Student: The target is a DUF736 domain-containing protein from Alphaproteobacteria: MTTNCIKFTSTDIETAKGTGSISTLTFDLDITVEPVASTNPMAPTHRVLGRSPRGKLVECGGIWKKQNKETGADYYTLTIRDHGFNANLGKAANQDDPSLQAVIPWGPKDVA

The starting nanobody is: EVQLVESGGGLVQAGGSLRLSCVASGIDIKYDYMAWYRQPPGNERDWVATILFRRTSYADSVKGRFTVSRDNAKNTLYLQMNSLEPEDTATYYCWDYFDDIWGQGTLVTVSS

Predicted structure:
């Protein structure tokens, strides 16, 4: 389960670093995620850095904490700006470790 | 305490092979984004290879000759170096993303 997942260094993912990968039909990207300290609720909780073809980690997106307006539950979204890619984070199948988060891409009609 | 310790360097004839090891302690490398770098005498530290899970990437100068791998059970990162050239002479370092630390390095000298 190494693709389309992020493994965080702790179960409190908002304050943890993480590593993962995202594979689609158009790109294949290793990422790291670094927590961002901010009191601004509009700011991302994490910077997302992708590995360039030359092996450098380059900021390419972010993770945001959102609230479901119907249920009030918090959830996380991820964007890779360089590829126009958006996803939710969620529990990976067949496991209950909160530090392992699946990257669940939005469908075409979910893109804002 | 987190440590990375490189070993396996030495003097080798051009065309030869060496296998470098980087033993990690105090961290679990299974989910870590890890890399090999090298510093030729009198030059900057250059990126050589990265590994995350099963995905690897290599600098153009070493593609096809070097292979990075890891043994999660031994918590050890490897660099297999084949078809060595004098230009590969350098001190080789391993690096990890989670703690952002470097090993002390192991010297590789390739003689013609």
């Amino acid at each position: 389960m190494t693709t389309n997942c992020i493994k965080f260094t702790s179960t409190d993912i908002e304050t943890a670093k993480g590593t993962g990968s995202i594979s689609t039909l158009t790109f294949d990207l290793d990422i790291t995620v670094e927590p961002v300290a901010s009191t601004n609720p509009m700011a991302p909780t994490h910077r997302v850095l992708g590995r360039s073809p030359r092996g450098k980690l380059v900021e390419c997106g972010g993770i945001w904490k959102k609230q479901n307006k119907e249920t009030g539950a918090d959830y996380y979204t991820l964007t890779i700006r360089d590829h126009g890619f958006n996803a939710n984070l969620g529990k990976a199948a067949n496991q209950d470790d909160p530090s392992l988060q699946a990257v669940i891409p939005w469908g075409p009609k979910d893109v804002a | 305490e987190v440590q990375l310790v490189e070993s396996g360097g030495g003097l080798v004839q051009a065309g030869g092979s060496l296998r470098l090891s980087c033993v990690a302690s105090g961290i679990d490398i299974k989910y870590d984004y890890m890399a090999w770098y090298r510093q030729p005498p009198g030059n900057e530290r250059d990126w050589v290879a990265t590994i995350l899970f099963r995905r690897t990437s290599y600098a153009d100068s070493v593609k096809g000759r070097f292979t990075v791998s890891r043994d999660n059970a031994k918590n050890t990162l490897y660099l297999q170096m084949n078809s060595l050239e004098p230009e590969d002479t350098a001190t080789y370092y391993c690096w990890d993303y989670f703690d952002d630390i470097w090993g002390q390095g192991t010297l590789v000298t390739v003689s013609s």

Tutor: Every structure and outcome here is predicted, and none rests on measurement.

Student: Numbering sequentially along each chain, should a binder with glycine in place of Tyr31, arginine in place of Tyr33 and tryptophan in place of Phe98 bind worse than the starting baseline?

Tutor: Yes, it is predicted to bind worse. In the baseline, binder Tyr31 lies against target Lys7, Tyr33 against Thr32, Arg51 and Leu57, and Phe98 against Thr9, Gly18 and Thr19. The candidate has no reliable pose, and no single substitution can take the blame.

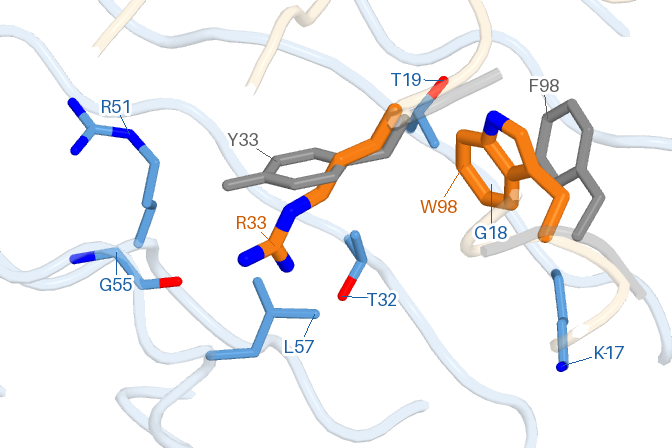
Tryptophan at 98 and arginine at 33, overlaid on the baseline pose near target Thr19 and Arg51, with old side chains gray, new ones orange and target residues blue. The close-ups each come from a single predicted structure, whose polar contacts are dashed; the discussion ignores those that don't recur across predictions.

Student: Would methionine in place of Arg55 bind better or worse?

Tutor: Worse, by prediction. This CDR2 arginine forms salt bridges with target Asp28 and Asp30 and a hydrogen bond with Ser23. Uncharged methionine cannot make salt bridges, which may explain why its pose is uncertain.

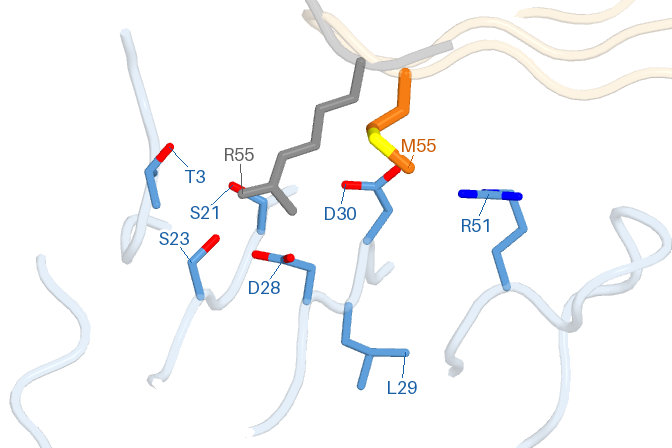
Methionine in place of Arg55, near target Ser23, Asp28 and Asp30.

Student: Are threonine in place of Tyr31, alanine in place of Phe53 and glutamine in place of Arg55 a gain or a loss?

Tutor: A predicted loss, with no dependable pose. The candidate gives up the rings against target Lys7 and Gly20 and the charge facing the aspartates, and any of these could matter.

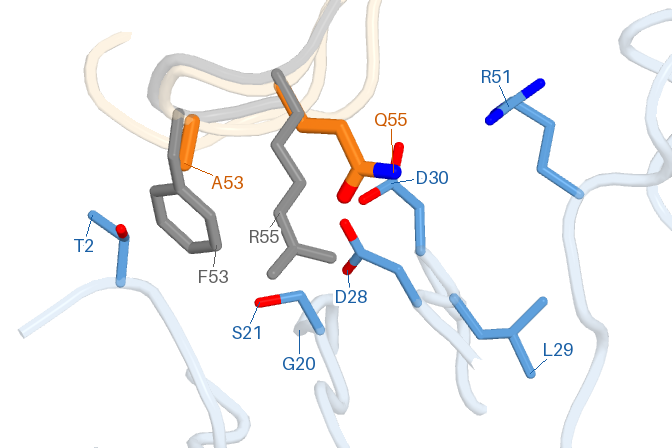
Glutamine at 55 and alanine at 53, overlaid on the baseline pose near target Gly20, Asp28 and Asp30.

Student: Imagine only tryptophan in place of Tyr97. How would affinity compare?

Tutor: The computed affinity is lower. In CDR3, Tyr97 rests on target Lys17, Thr19, Thr32 and Leu57 and hydrogen-bonds to the Val33 backbone. The larger ring may fit this site poorly, though its placement is unresolved.

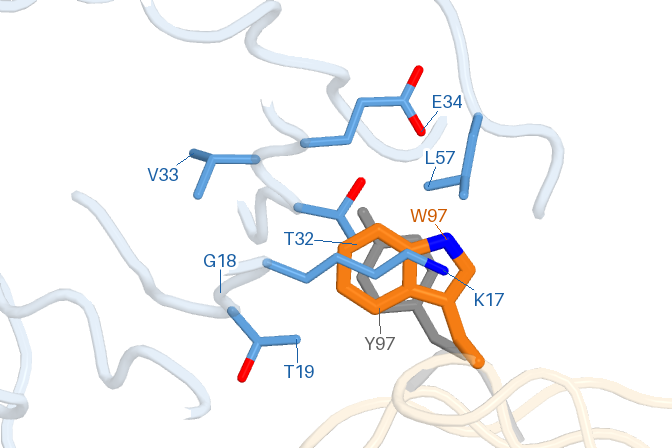
Tryptophan in place of Tyr97, near target Lys17, Thr32 and Leu57.

Student: Should I expect a boost from aspartate in place of Tyr31, lysine in place of Arg55 and threonine in place of Ser57?

Tutor: No, expect a decline. Lysine keeps the charge facing the target's aspartates, and threonine keeps the hydroxyl that serine offers target Arg51, but the ring on Lys7 goes. Without a trustworthy pose, the cause stays open.

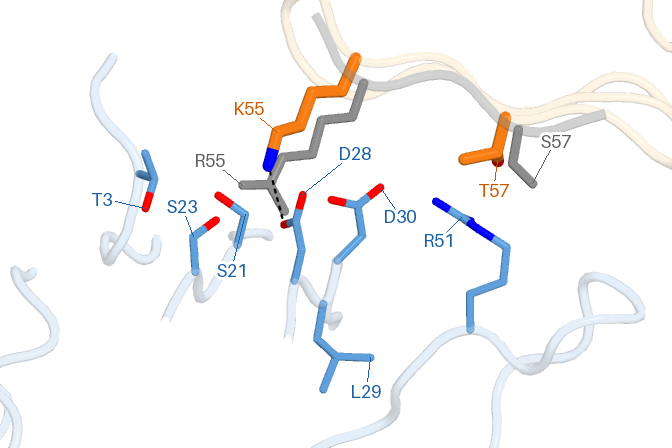
Lysine at 55 and threonine at 57, near target Asp28, Asp30 and Arg51.

Student: Should tryptophan in place of Phe53 bind worse?

Tutor: No, it is predicted to bind better, and it becomes the baseline. Phenylalanine touches only target Gly20, whereas tryptophan reaches Thr2, Cys5 and Lys7. The broader ring probably buries more surface, outweighing the packing that binder Arg55 loses on Asp30.

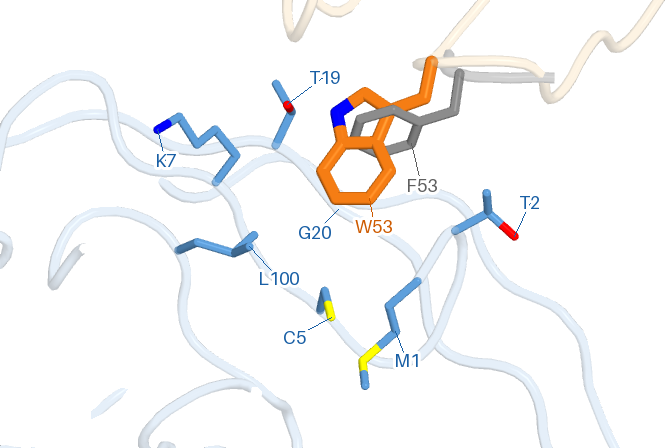
Tryptophan in place of Phe53, near target Thr2, Cys5, Lys7 and Gly20.

Student: Is isoleucine in place of Tyr31 better or worse?

Tutor: Far worse in the prediction, with no credible pose. This CDR1 tyrosine lies on target Lys7 while its backbone hydrogen-bonds to Thr19. A flat ring suits lysine's long chain, and a shorter, branched residue may neither cover it nor hold the backbone in position.

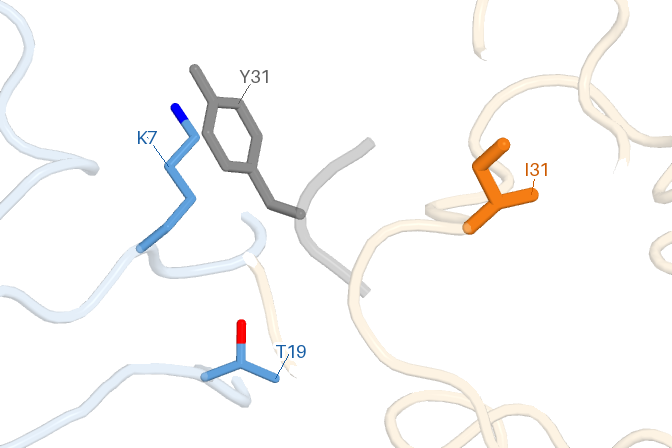
Isoleucine in place of Tyr31, overlaid on the baseline pose beside target Lys7 and Thr19.

Student: Are tyrosine in place of Ser57, tryptophan in place of Tyr97 and tyrosine in place of Phe98 a gain or a loss?

Tutor: A computed loss. Tyr57 adds a hydrogen bond to target Asp30, but Trp97 trades Leu57 and the Val33 bond for Gly18 and Glu34, and Tyr98 leaves Gly18 and Thr19. The binder's framework Trp47 also loses target Arg54 and Gly55, so the bulkier set may shift the whole fit.

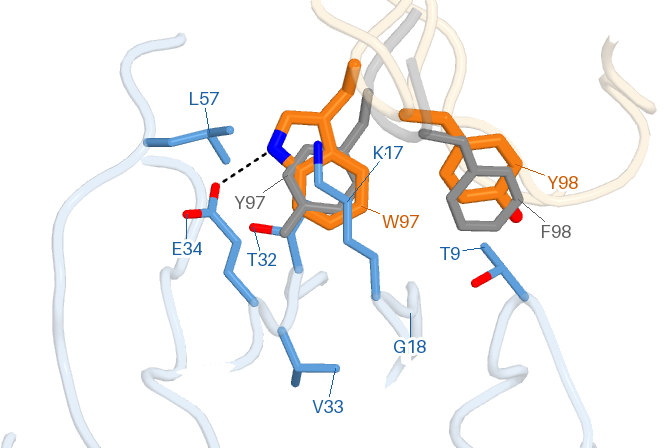
Tryptophan at 97 and tyrosine at 98, near target Thr9, Lys17, Glu34 and Leu57.

Student: Suppose the only difference is phenylalanine in place of Tyr97. How does affinity compare?

Tutor: Predicted affinity is higher, so this is the new baseline. The hydrogen bond to target Val33 goes with the hydroxyl, and binder Thr50 slips off Arg51, but the ring keeps its packing and adds Glu34. Ring fit seems to matter more than that bond, which may barely repay the cost of stripping water from the hydroxyl.

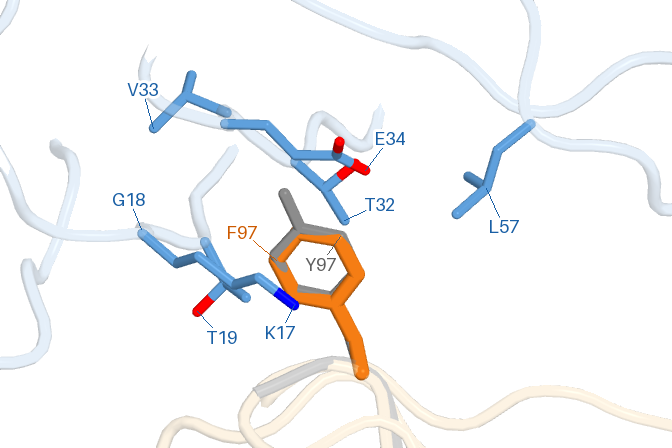
Phenylalanine in place of Tyr97, near target Thr32, Val33, Glu34 and Leu57.

Student: Should valine in place of Tyr31, arginine in place of Tyr33 and valine in place of Thr50 boost binding?

Tutor: No, a steep decline is expected, and the pose is unreliable. The rings on target Lys7, Thr32 and Leu57 disappear, and the new arginine might repel target Arg51, which Thr50 only grazes. These effects cannot be separated.

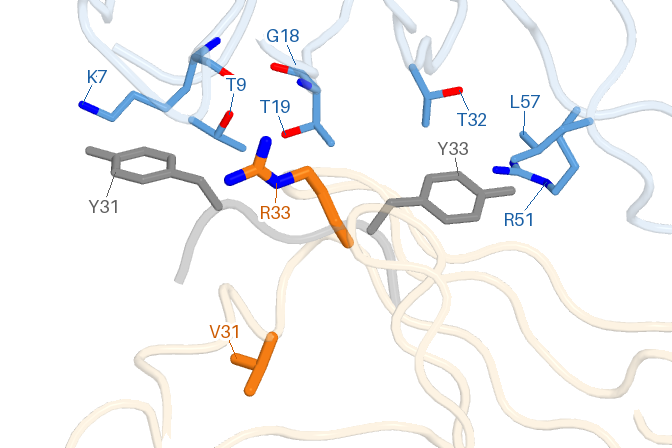
Arginine at 33 and valine at 31, overlaid on the baseline pose near target Lys7, Thr32 and Arg51.

Student: Should the binder fare worse with tyrosine in place of Trp53, tyrosine in place of Ser57 and glutamate in place of Phe98?

Tutor: Yes, much worse by prediction, with no settled pose. In this baseline Trp53 spans target Thr2, Cys5, Lys7, Thr19 and Gly20, and Ser57 hydrogen-bonds to Arg51. Disturbing those contacts, or burying a charge where Phe98 packs, could each contribute.

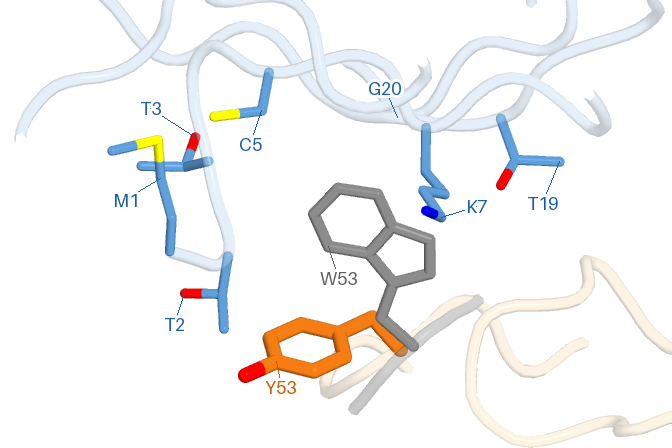
Tyrosine in place of Trp53, overlaid on the baseline pose near target Cys5, Lys7 and Gly20.

Student: Would histidine in place of Phe98 be better or worse?

Tutor: The prediction is far worse. Phe98 covers target Thr9, Gly18 and Thr19, with a backbone hydrogen bond to Lys17. Histidine has no convincing pose, perhaps because its polar ring suits these methyl groups and this bare glycine poorly.

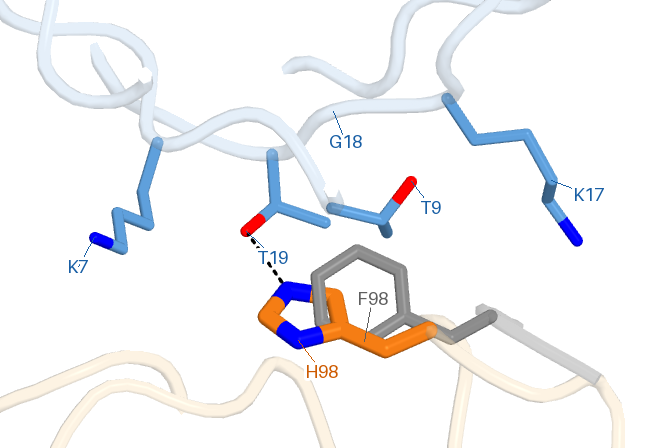
Histidine in place of Phe98, near target Thr9, Gly18 and Thr19.

Student: Is phenylalanine in place of Asp32 a gain or a loss?

Tutor: A large predicted loss. Binder Asp32 only brushes target Thr19 and the candidate cannot be placed reliably, so contacts don't explain it. The ring might crowd the interface or reshape CDR1.

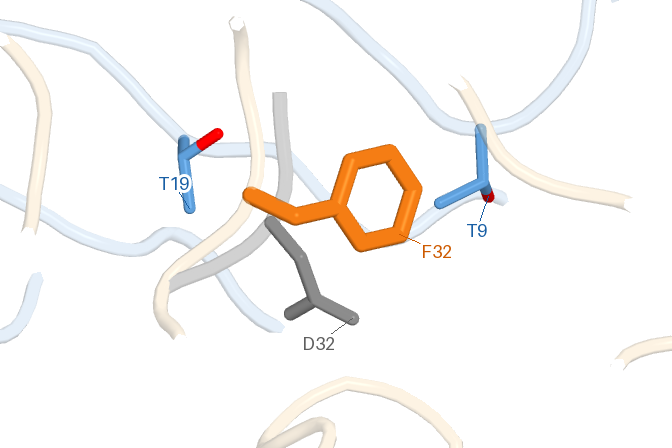
Phenylalanine in place of Asp32, near target Thr9 and Thr19.

Student: Picture lysine in place of Phe97. What happens to affinity?

Tutor: The modelled affinity falls sharply, and the pose becomes doubtful. Lysine could in principle pair with target Glu34, but it probably cannot replace the ring's packing on Lys17, Thr19, Thr32 and Leu57.

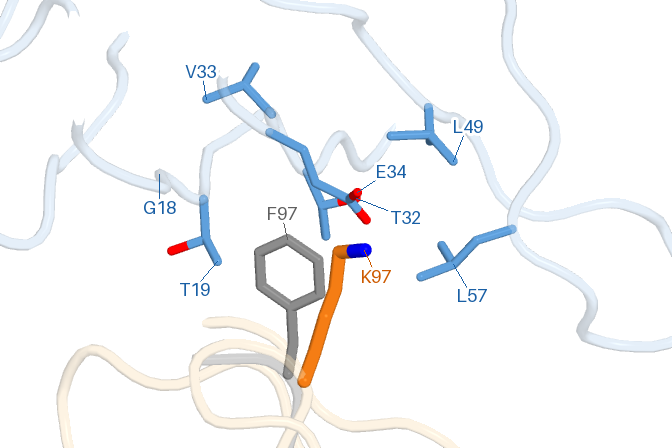
Lysine in place of Phe97, overlaid on the baseline pose near target Thr32, Glu34 and Leu57.

Student: Should I expect a boost from glycine in place of Leu52, glutamate in place of Ser57 and leucine in place of Phe98?

Tutor: Yes, a boost is predicted, and all three enter the baseline. Leu98 still covers target Thr9, Gly18 and Thr19, though the backbone bond to Lys17 goes. Gly52 gives up leucine's packing on Thr19, Gly20 and Asp30, and Glu57 hardly reaches Arg51.

Meanwhile binder Thr50 gains a hydrogen bond and packing with target Arg51, Trp53 reaches Ile6, and Arg55 loses both salt bridges. CDR2 may be settling differently, but no substitution earns the credit alone.

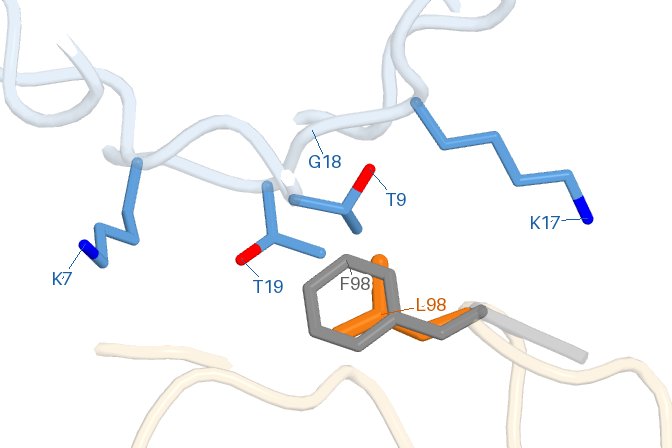
Leucine in place of Phe98, near target Thr9, Gly18 and Thr19.

Student: Should aspartate in place of Tyr33 bind worse?

Tutor: Yes, it is predicted to be far worse, with no secure pose. Tyr33 lies against target Thr32, Arg51 and Leu57 and hydrogen-bonds to Arg51. Aspartate complements that arginine's charge but is probably too short and polar to replace the ring.

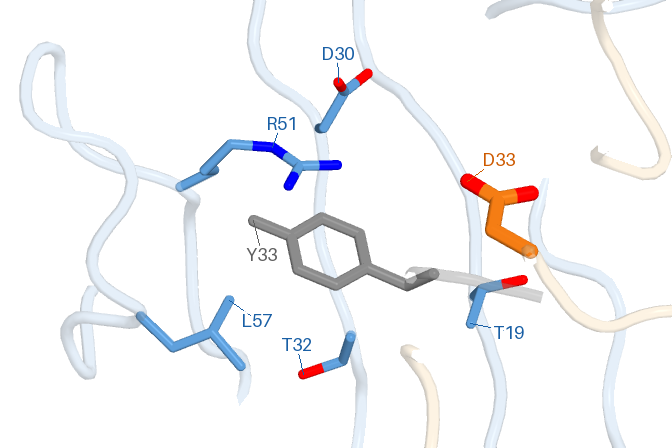
Aspartate in place of Tyr33, near target Thr32, Arg51 and Leu57.

Student: Which design is best overall?

Tutor: The one carrying Gly52, Trp53, Glu57, Phe97 and Leu98, which has a confident modelled interface and is predicted to bind far better than the start: EVQLVESGGGLVQAGGSLRLSCVASGIDIKYDYMAWYRQPPGNERDWVATIGWRRTEYADSVKGRFTVSRDNAKNTLYLQMNSLEPEDTATYYCWDFLDDIWGQGTLVTVSS

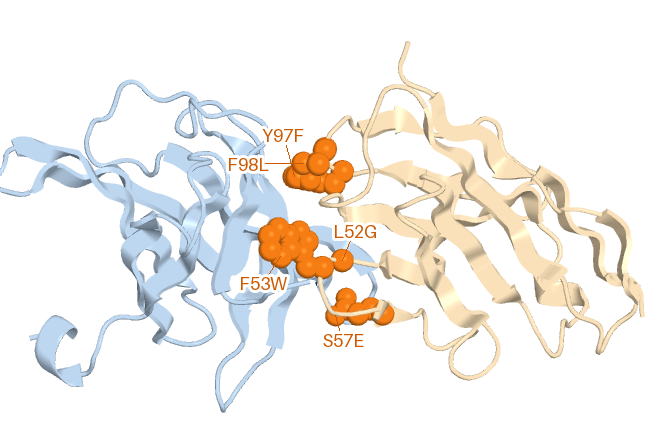
The final complex, with the target pale blue, the binder pale orange and side chains that differ from the start as orange spheres.

Student: What does this target want from a binder?

Tutor: The predictions favor rings and hydrophobic side chains lying across its strands. That means binder Trp53 over target Cys5, Ile6, Lys7 and Thr19 to Ser21, Tyr31 on Lys7, and Phe97 on Lys17, Thr19, Thr32 and Leu57. Position 98 seems to need a nonpolar residue such as leucine or phenylalanine.

Target Arg51 is surrounded by hydrogen bonds from binder Tyr33, Tyr37 and Thr50, with packing from Trp47. Binder Arg55 is worth keeping beside target Asp28 and Asp30, although its salt bridges appear dispensable in the final design.

The predictions argue against losing the tyrosines at binder positions 31 and 33, and against phenylalanine at 32, tryptophan or lysine at 97, and histidine at 98. Above all, avoid trading a well-packed ring for a charge merely because an opposite charge lies nearby.